The target is a DUF3800 domain-containing protein from an unclassified Akkermansia.

Target sequence: MHKPLRIVFLAYNNVITPRDNKMIKEIVFLRDSAGNVSDVTINILCPVKAEQMKWKSQVEITHCHSSLGGKASIYNTTQLLSLRTALLFVDRILEDLVKDRQGVLFFSKEGAVNDDPGDQYLFRMSDKLI

Starting binder: SREIFPDYEKLMKEAGLPFDQDVHQKVQADALHLLVKYAKKHGITDVDEKERILIEKARQILRNYKRKLDELQ

Predicted complex (target, then binder):
């Protein structure tokens, strides 16, 4: 089999639907207290104009193919402010997941398997109000 | 299904808080996080009930924040 690059290019050049406007698709890896490694996927859609002069960011976070709260919609007056609010929500979900599993997040599967401190994924923003 | 979009600026005013963009962003993120946890734990799928819970969580967060600010005064 040749390099599959041509097939991938044709798929990417196919019809783009509104549901295919992902801005961020990121995969990180959770090592729990027992040493088990699992996938965490973060999807954020490109902010779109919503009603009432607001911008909407849509976020979905999954752990082992299970959604951690469905597709959340987050609103603010500008694209950048709606995105920042979405990132705050991601921070809350990841912190909760790490705490609940007594685990650590890693950039790569290899780093998670090896418990490599240089590969630890740190996504920190600001303190909660609560 | 309809989208849930509380008027967080109004909720901040009800709690006795001046508008602050950082607080507005944080209450939205924090309340949505609490809704996600609560809805998963209790199997809540109805959009009207989710909206009620989201608003109540946001009110709780803002009241607690106002109380903390007043304690610093």
């Amino acid at each position: 089999m040749h390099k599959p690059l041509r097939i991938v290019f044709l798929a990417y050049n196919n019809v783009i639907t509104p549901r295919d406007n992902k801005m961020i698709k990121e995969i990180v890896f959770l090592r729990d207290s027992a040493g088990n490694v699992s996938d965490v996927t973060i999807n954020i859609l490109c902010p779109v104009k919503a009603e009432q002069m607001k911008w909407k960011s849509q976020v979905e976070i999954t752990h082992c193919h299970s959604s951690l709260g469905g597709k959340a919609s987050i609103y603010n007056t500008t694209q950048l402010l709606s995105l920042r609010t979405a990132l705050l929500f991601v921070d809350r979900i990841l912190e909760d997941l790490v705490k609940d599993r007594q685990g650590v997040l890693f950039f790569s599967k290899e780093g998670a398997v090896n418990d490599d401190p240089g590969d630890q994924y740190l996504f920190r923003m600001s303190d909660k109000l609560i | 299904s309809r989208e849930i979009f509380p008027d967080y600026e109004k909720l901040m005013k009800e709690a006795g808080l001046p508008f602050d963009q950082d607080v507005h962003q944080k209450v939205q993120a924090d309340a949505l996080h609490l809704l996600v946890k609560y809805a998963k734990k209790h199997g809540i799928t109805d959009v009207d009930e989710k909206e009620r819970i989201l608003i109540e969580k946001a009110r709780q967060i803002l009241r607690n924040y106002k109380r903390k600010l007043d304690e610093l005064q």

All structures here were modeled, and the effects on binding are estimates that have not been tested by experiment.

The first step put lysine in place of the binder's Gln28 and phenylalanine in place of Asp30, both in its second helix. Gln28 had rested on the target's Ile74 and Thr85 and hydrogen-bonded to the Tyr75 backbone, while Asp30 had a salt bridge to Arg92 and a hydrogen bond to the Leu129 backbone. Predicted affinity fell sharply, and no reliable binding pose emerged. Two sets of polar contacts were disturbed at once, so neither substitution could be blamed alone.

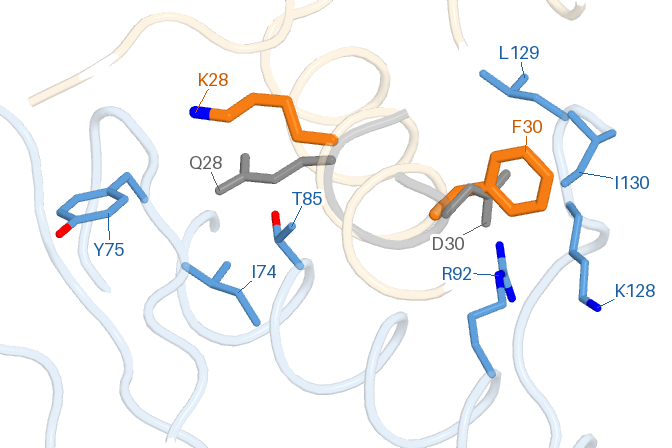
Lysine in place of Gln28 and phenylalanine in place of Asp30, overlaid on the earlier pose near target Ile74, Tyr75 and Arg92, with old side chains gray, new ones orange and target residues blue. In every panel, a dashed line is a polar contact in that particular model; only those that persist from model to model count as bonds in the text.

The next step returned to the starting design and tried glutamate in place of Asp22, which formed a salt bridge with the target's Arg84. This variant was expected to be a much weaker binder, and it could not be placed on the target with confidence. Since the charge was unchanged, the extra methylene group probably spoiled the fit.

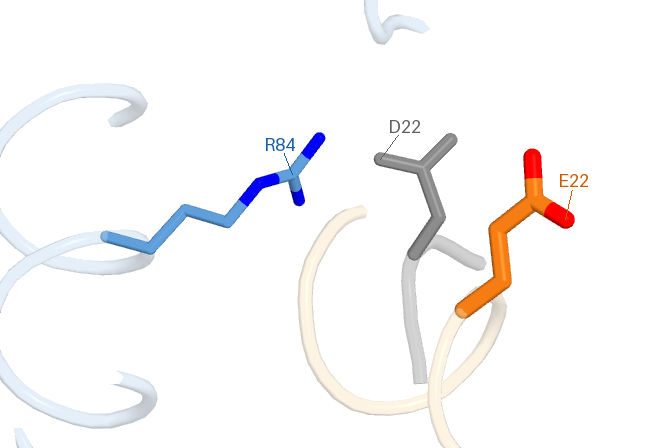
Glutamate in place of Asp22, beside target Arg84.

Histidine in place of Phe5 came with threonine in place of Lys40. Phe5, in a loop of the binder, had lain against the target's Lys54 and Tyr75, whereas Lys40 only grazed Leu68. Computed binding went up, and this became the best design so far. His5 kept the Tyr75 contact, and Thr40 brushed Ser67 and Leu68. These contacts offered no clear reason for the gain, which could have come from either substitution.

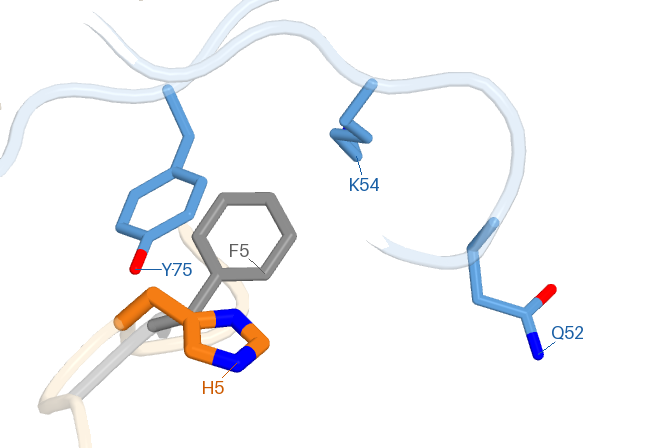
Histidine in place of Phe5, with target Gln52, Lys54 and Tyr75.

On that background came leucine in place of Gln28 and methionine in place of Lys68. The glutamine still touched the target's Ile74, Thr85 and Tyr75 backbone, and the lysine, in the binder's third helix, leaned on Ile130. The pair came out far behind in the prediction, without a trustworthy pose. Leucine has no side-chain group to hydrogen-bond with Tyr75, a plausible cost, although the methionine may also have contributed.

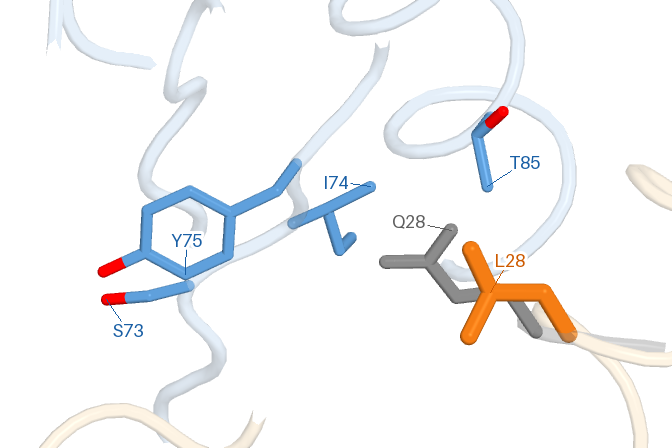
Leucine in place of Gln28, near target Ile74, Tyr75 and Thr85.

Methionine in place of Val27 and valine in place of Ile61 altered two binder residues beside the target's Leu129, which Val27 touched lightly and Ile61 more fully. The combination was predicted to be strongly deleterious and gave no dependable complex. Lengthening one side chain while shortening the other may have upset the packing between the binder's helices.

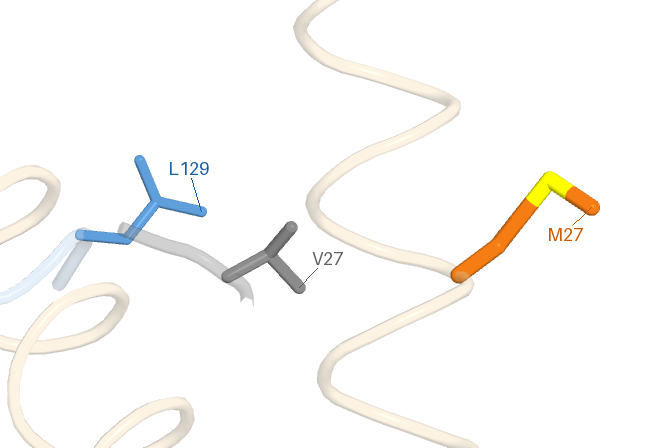
Methionine in place of Val27, overlaid on the earlier pose beside target Leu129.

Valine in place of Asp30 was tested alone. The aspartate had paired with the target's Arg92, touched Lys128 and hydrogen-bonded to the Leu129 backbone. The substitution was predicted to be about neutral and was not kept. Val30 lay against Arg92, while the binder's Val23 and Lys26 shifted from Leu129 to Ile130. The salt bridge thus seemed dispensable, perhaps because nonpolar contact with the arginine compensated.

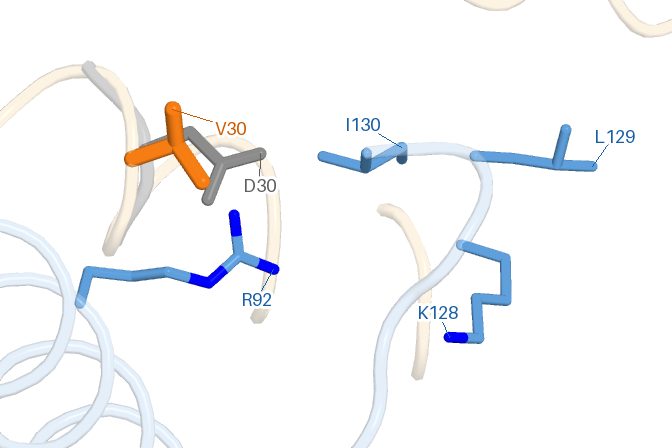
Valine in place of Asp30, with target Arg92, Lys128, Leu129 and Ile130.

The following step combined proline in place of Gln25 with threonine in place of Val27. Gln25 had hydrogen-bonded to the target's Arg84 and rested on Thr85, and Val27 just reached Leu129. Computed binding went down steeply, and the pose became uncertain. Proline was the likelier culprit, since it lacks both glutamine's amide and the backbone NH that a helix needs.

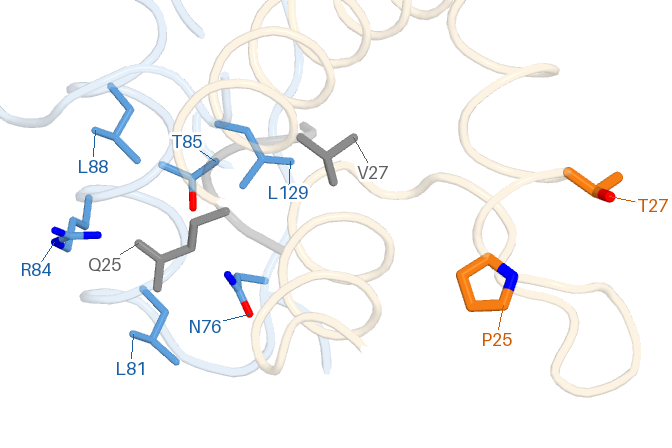
Proline in place of Gln25 and threonine in place of Val27, overlaid on the earlier pose near target Arg84, Thr85 and Leu129.

Tryptophan in place of His5 enlarged the binder's ring next to the target's Tyr75. The result was expected to be a weaker binder. Trp5 retained Tyr75 and reached Ala50 and Glu51 as well, but the binder's His33 lost touch with Ile93. Accommodating the larger ring may have cost more than its added contacts returned.

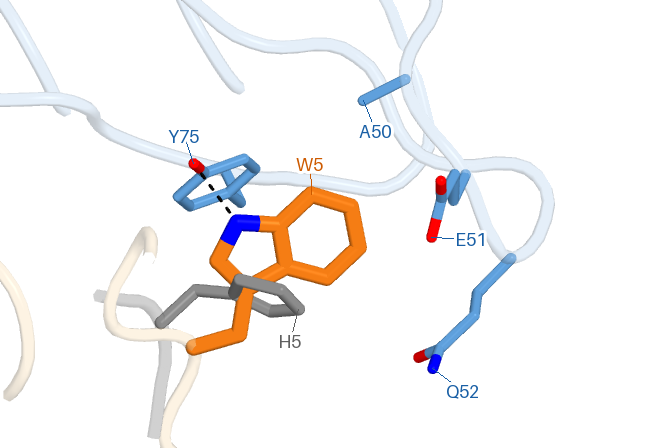
Tryptophan in place of His5, with target Ala50, Glu51 and Tyr75.

Proline in place of Gln21 was paired with glutamate in place of Lys26. Gln21 had hydrogen-bonded to the target's Asn76 and touched Leu81, while Lys26 lay along Leu129. Predicted affinity dropped a long way, with no well-defined pose. Proline may have strained the helix, or the new negative charge may have been unwelcome near the target's Asp127.

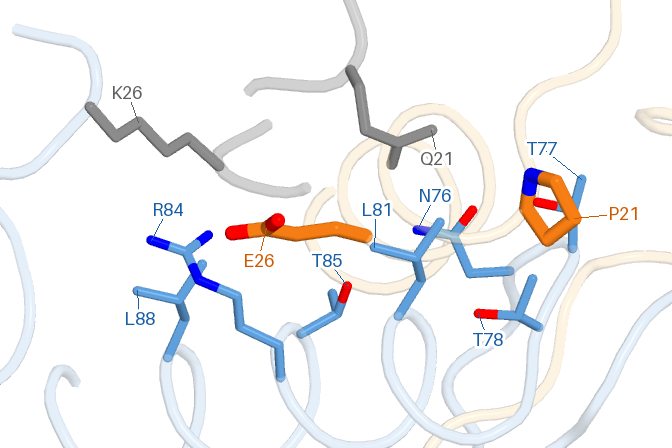
Proline in place of Gln21 and glutamate in place of Lys26, overlaid on the earlier pose near target Asn76, Leu81 and Arg84.

Next came valine in place of Gln25 and glutamate in place of Asn64. Gln25 contacted the target's Arg84 and Thr85, and Asn64 had only a glancing contact with Ile130. The variant finished far behind in the prediction and had no convincing placement. Valine cannot hydrogen-bond to Arg84 through its side chain and suits helices poorly, though its effect was not separated from the glutamate's.

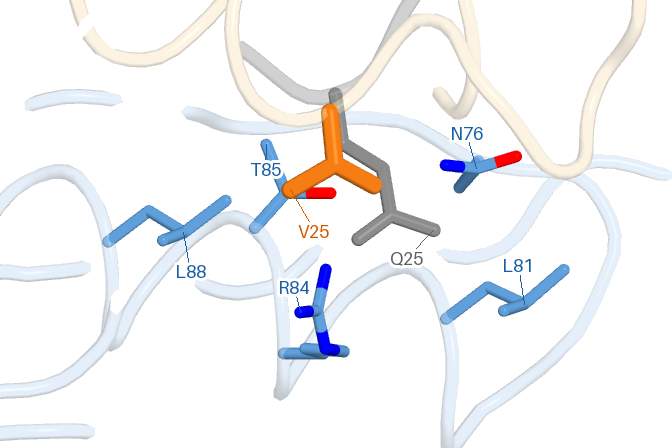
Valine in place of Gln25, overlaid on the earlier pose near target Arg84 and Thr85.

Threonine in place of Leu32 was tried with leucine in place of Thr40. Leu32 had sat against the target's Ile74 and Phe89, and Thr40 skimmed Ser67 and Leu68. Predicted affinity rose, and both substitutions entered the best design so far. Thr32 kept both hydrophobic partners, Leu40 settled against the target's Leu68, and the binder's Lys26 gained contacts with Asp127 and Lys128. A smaller residue at one site and a more hydrophobic one at the other may have seated the helix better.

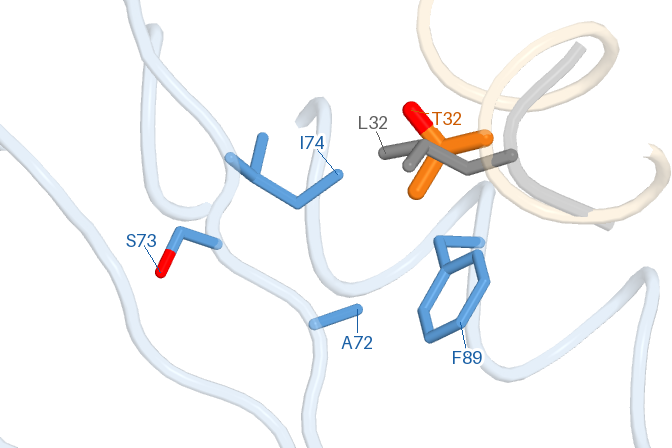
Threonine in place of Leu32, with target Ile74 and Phe89.

The step after that placed isoleucine in place of His24 and tyrosine in place of Lys37. His24 lay at the fringe of the target's Tyr75 and Asn76, while Lys37 formed a salt bridge with Asp96. Computed binding went down markedly. Ile24 hardly met Asn76, and Tyr37 lay against the target's Ile93. Losing the charge pair was a likely cost, even though the binder's His33 now hydrogen-bonded to Asp96, but the isoleucine could have shared the blame.

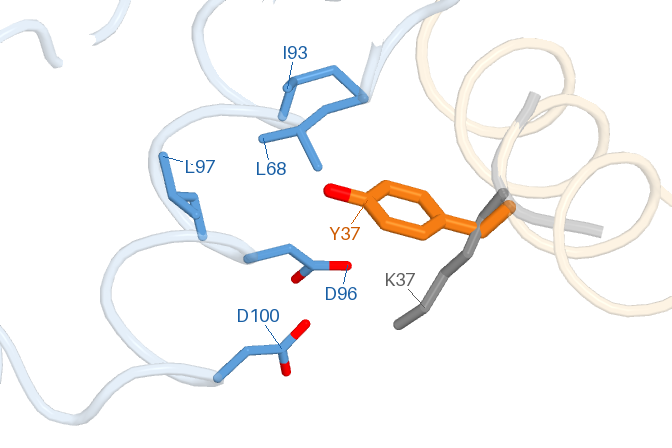
Tyrosine in place of Lys37, near target Ile93 and Asp96.

Asparagine in place of Gln28 shortened the binder side chain that touched the target's Ile74, Thr85 and Tyr75 backbone. This was predicted to be deleterious. Asn28 kept the hydrogen bond and the Thr85 contact but no longer reached Ile74. Nearby, the binder's Gln21 lost its bond to Asn76 and Gln25 left Thr85, suggesting that the shorter amide held its partner only by shifting the helix.

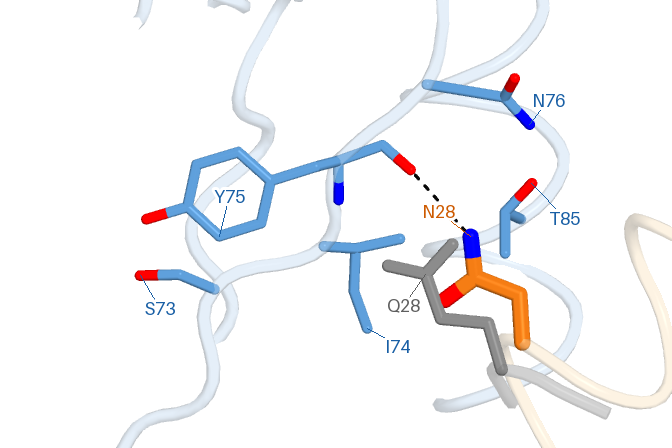
Asparagine in place of Gln28, with target Ile74, Tyr75 and Thr85.

Glutamate in place of His24 changed a binder residue that scarcely touched the target's Tyr75 and Asn76. The variant was expected to be a stronger binder and became the best design so far. Glu24 hydrogen-bonded to Asn76, while the binder's Gln21 gave up its own bond to that residue and its packing against Leu81. A charged acceptor was probably the better partner for the asparagine's amide.

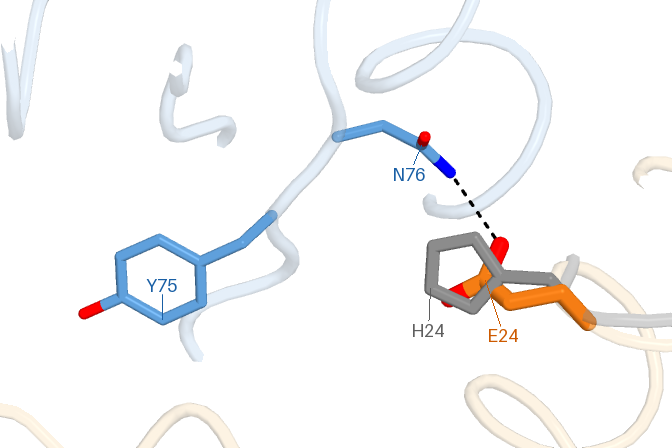
Glutamate in place of His24, beside target Tyr75 and Asn76.

Glutamate in place of His5 was then combined with leucine in place of Thr32. His5 rested on the target's Tyr75, and Thr32 on Ile74 and Phe89. The pair came out behind in the prediction. Glu5 kept Tyr75 and added a salt bridge to Lys54, and the restored leucine touched the same partners as threonine. The contacts did not account for the decline.

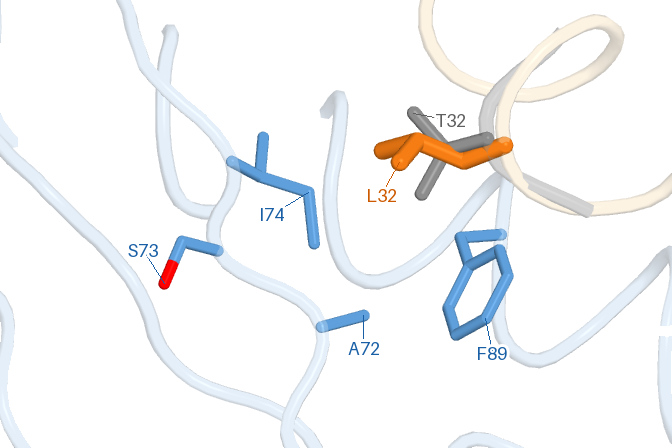
Leucine in place of Thr32, with target Ile74 and Phe89.

Another step joined glutamate in place of His5 with glutamate in place of Gln21. These binder residues had lain against the target's Tyr75 and, only faintly, Leu81, respectively. Predicted affinity fell heavily. Glu5 again paired with Lys54 and touched Tyr75, and Glu21 pressed against Leu81. Crowding another acid beside the binder's Asp22 and Glu24 may have been costly, and Glu5 may have been a poor replacement for a ring.

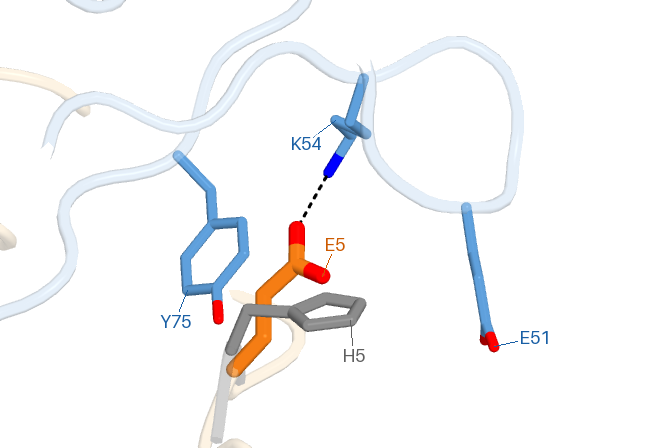
Glutamate in place of His5, with target Glu51, Lys54 and Tyr75.

Tryptophan in place of Tyr65 altered the third helix where it met the target's Leu129 and Ile130. Computed binding stayed about level, and tyrosine was retained. Trp65 touched only Leu129, while the binder's Asp30 and Ile61 regained contacts with the same terminal loop. The gains and losses apparently balanced.

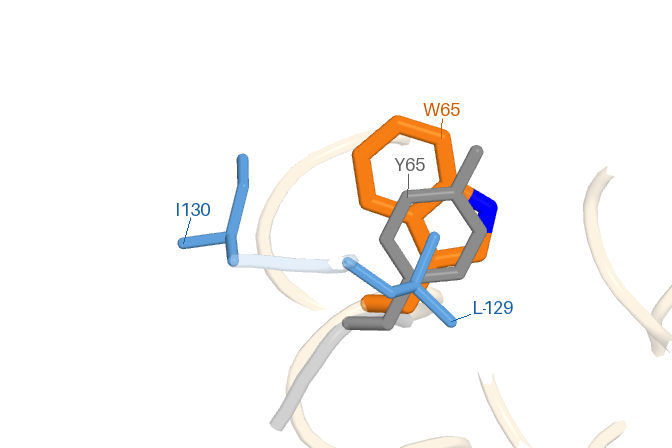
Tryptophan in place of Tyr65, beside target Leu129 and Ile130.

Aspartate in place of Gln25 came with tyrosine in place of Leu69. Gln25 had engaged the target's Arg84 and Thr85, and Leu69 rested on Ile130. This design was expected to be a far weaker binder. Asp25 made a salt bridge to Arg84 and hydrogen-bonded to Asn76, but the binder's Glu24 lost its bond there, and Tyr69 found no stable partner. Competition for Asn76 or the lost hydrophobic contacts could have outweighed the new charge pair.

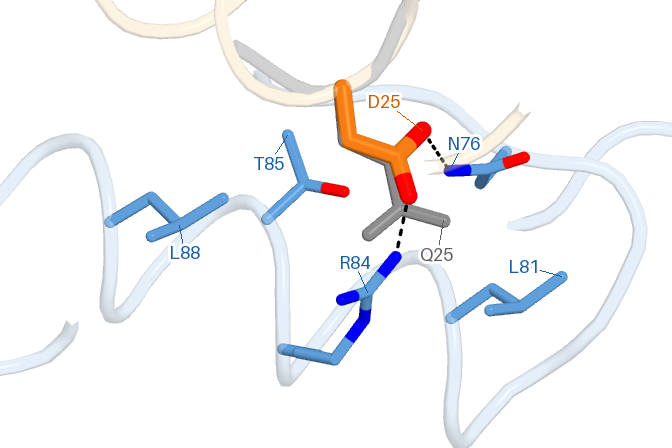
Aspartate in place of Gln25, near target Asn76, Arg84 and Thr85.

Tryptophan in place of His5 was also tried with histidine in place of Glu24. His5 touched the target's Tyr75, and Glu24 hydrogen-bonded to Asn76. The combination was predicted to be severely deleterious. Trp5 lay against Lys54 and Tyr75, His24 only grazed Tyr75 and Asn76, and the binder's Gln21 resumed its bond to Asn76. Trp5 and His24 had each fared worse than the residue they replaced here in single comparisons, so their costs probably added up.

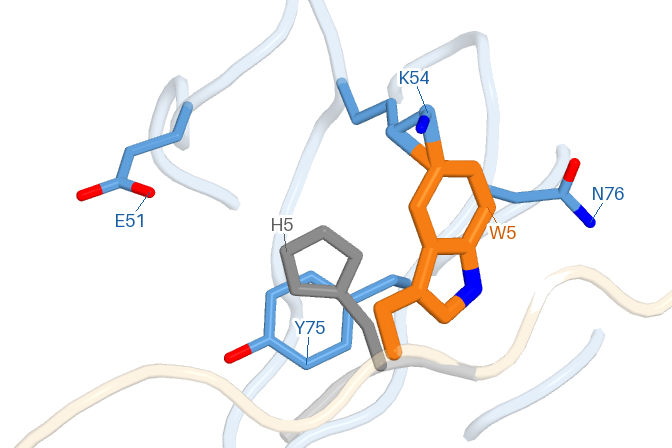
Tryptophan in place of His5, with target Lys54, Tyr75 and Asn76.

The best design overall carried histidine in place of Phe5, glutamate in place of His24, threonine in place of Leu32 and leucine in place of Lys40. It came out far ahead of the start in the prediction, with a confidently modeled interface.

Final binder: SREIHPDYEKLMKEAGLPFDQDVEQKVQADATHLLVKYALKHGITDVDEKERILIEKARQILRNYKRKLDELQ

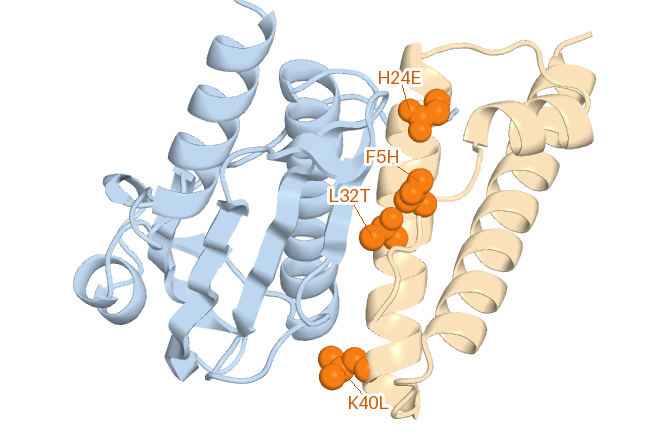
The final complex, with the target pale blue, the binder pale orange and side chains that differ from the start shown as orange spheres.

For this target, the predictions favored an interface carried by the binder's second helix, with polar groups of the right length. These were Asp22 and Gln25 facing the target's Arg84, Glu24 facing Asn76, Gln28 bonding to the Tyr75 backbone, and Lys37 facing Asp96. The evidence was clearest at binder positions 22, 24 and 28, where single substitutions were compared.

Between these anchors, the binder's Ala29, Thr32, His33 and Val36 covered the hydrophobic patch around the target's Phe89, while Val23, Lys26, Tyr65 and Leu69 covered Leu129 and Ile130. His5 against the target's Tyr75 was favored over tryptophan. His5, Thr32 and Leu40 all arrived in paired substitutions, so their individual value remained uncertain, and Leu40 had no firm contact in the final model. Binder position 30 tolerated valine, and position 65 tryptophan.

The predictions argued against lengthening Asp22, shortening Gln28 or putting tryptophan at position 5. Paired substitutions also cautioned against proline in the second helix, replacing Gln25 or Lys37, and adding further acids near Glu24. An extra salt bridge or a larger contact surface did not in itself ensure better predicted binding.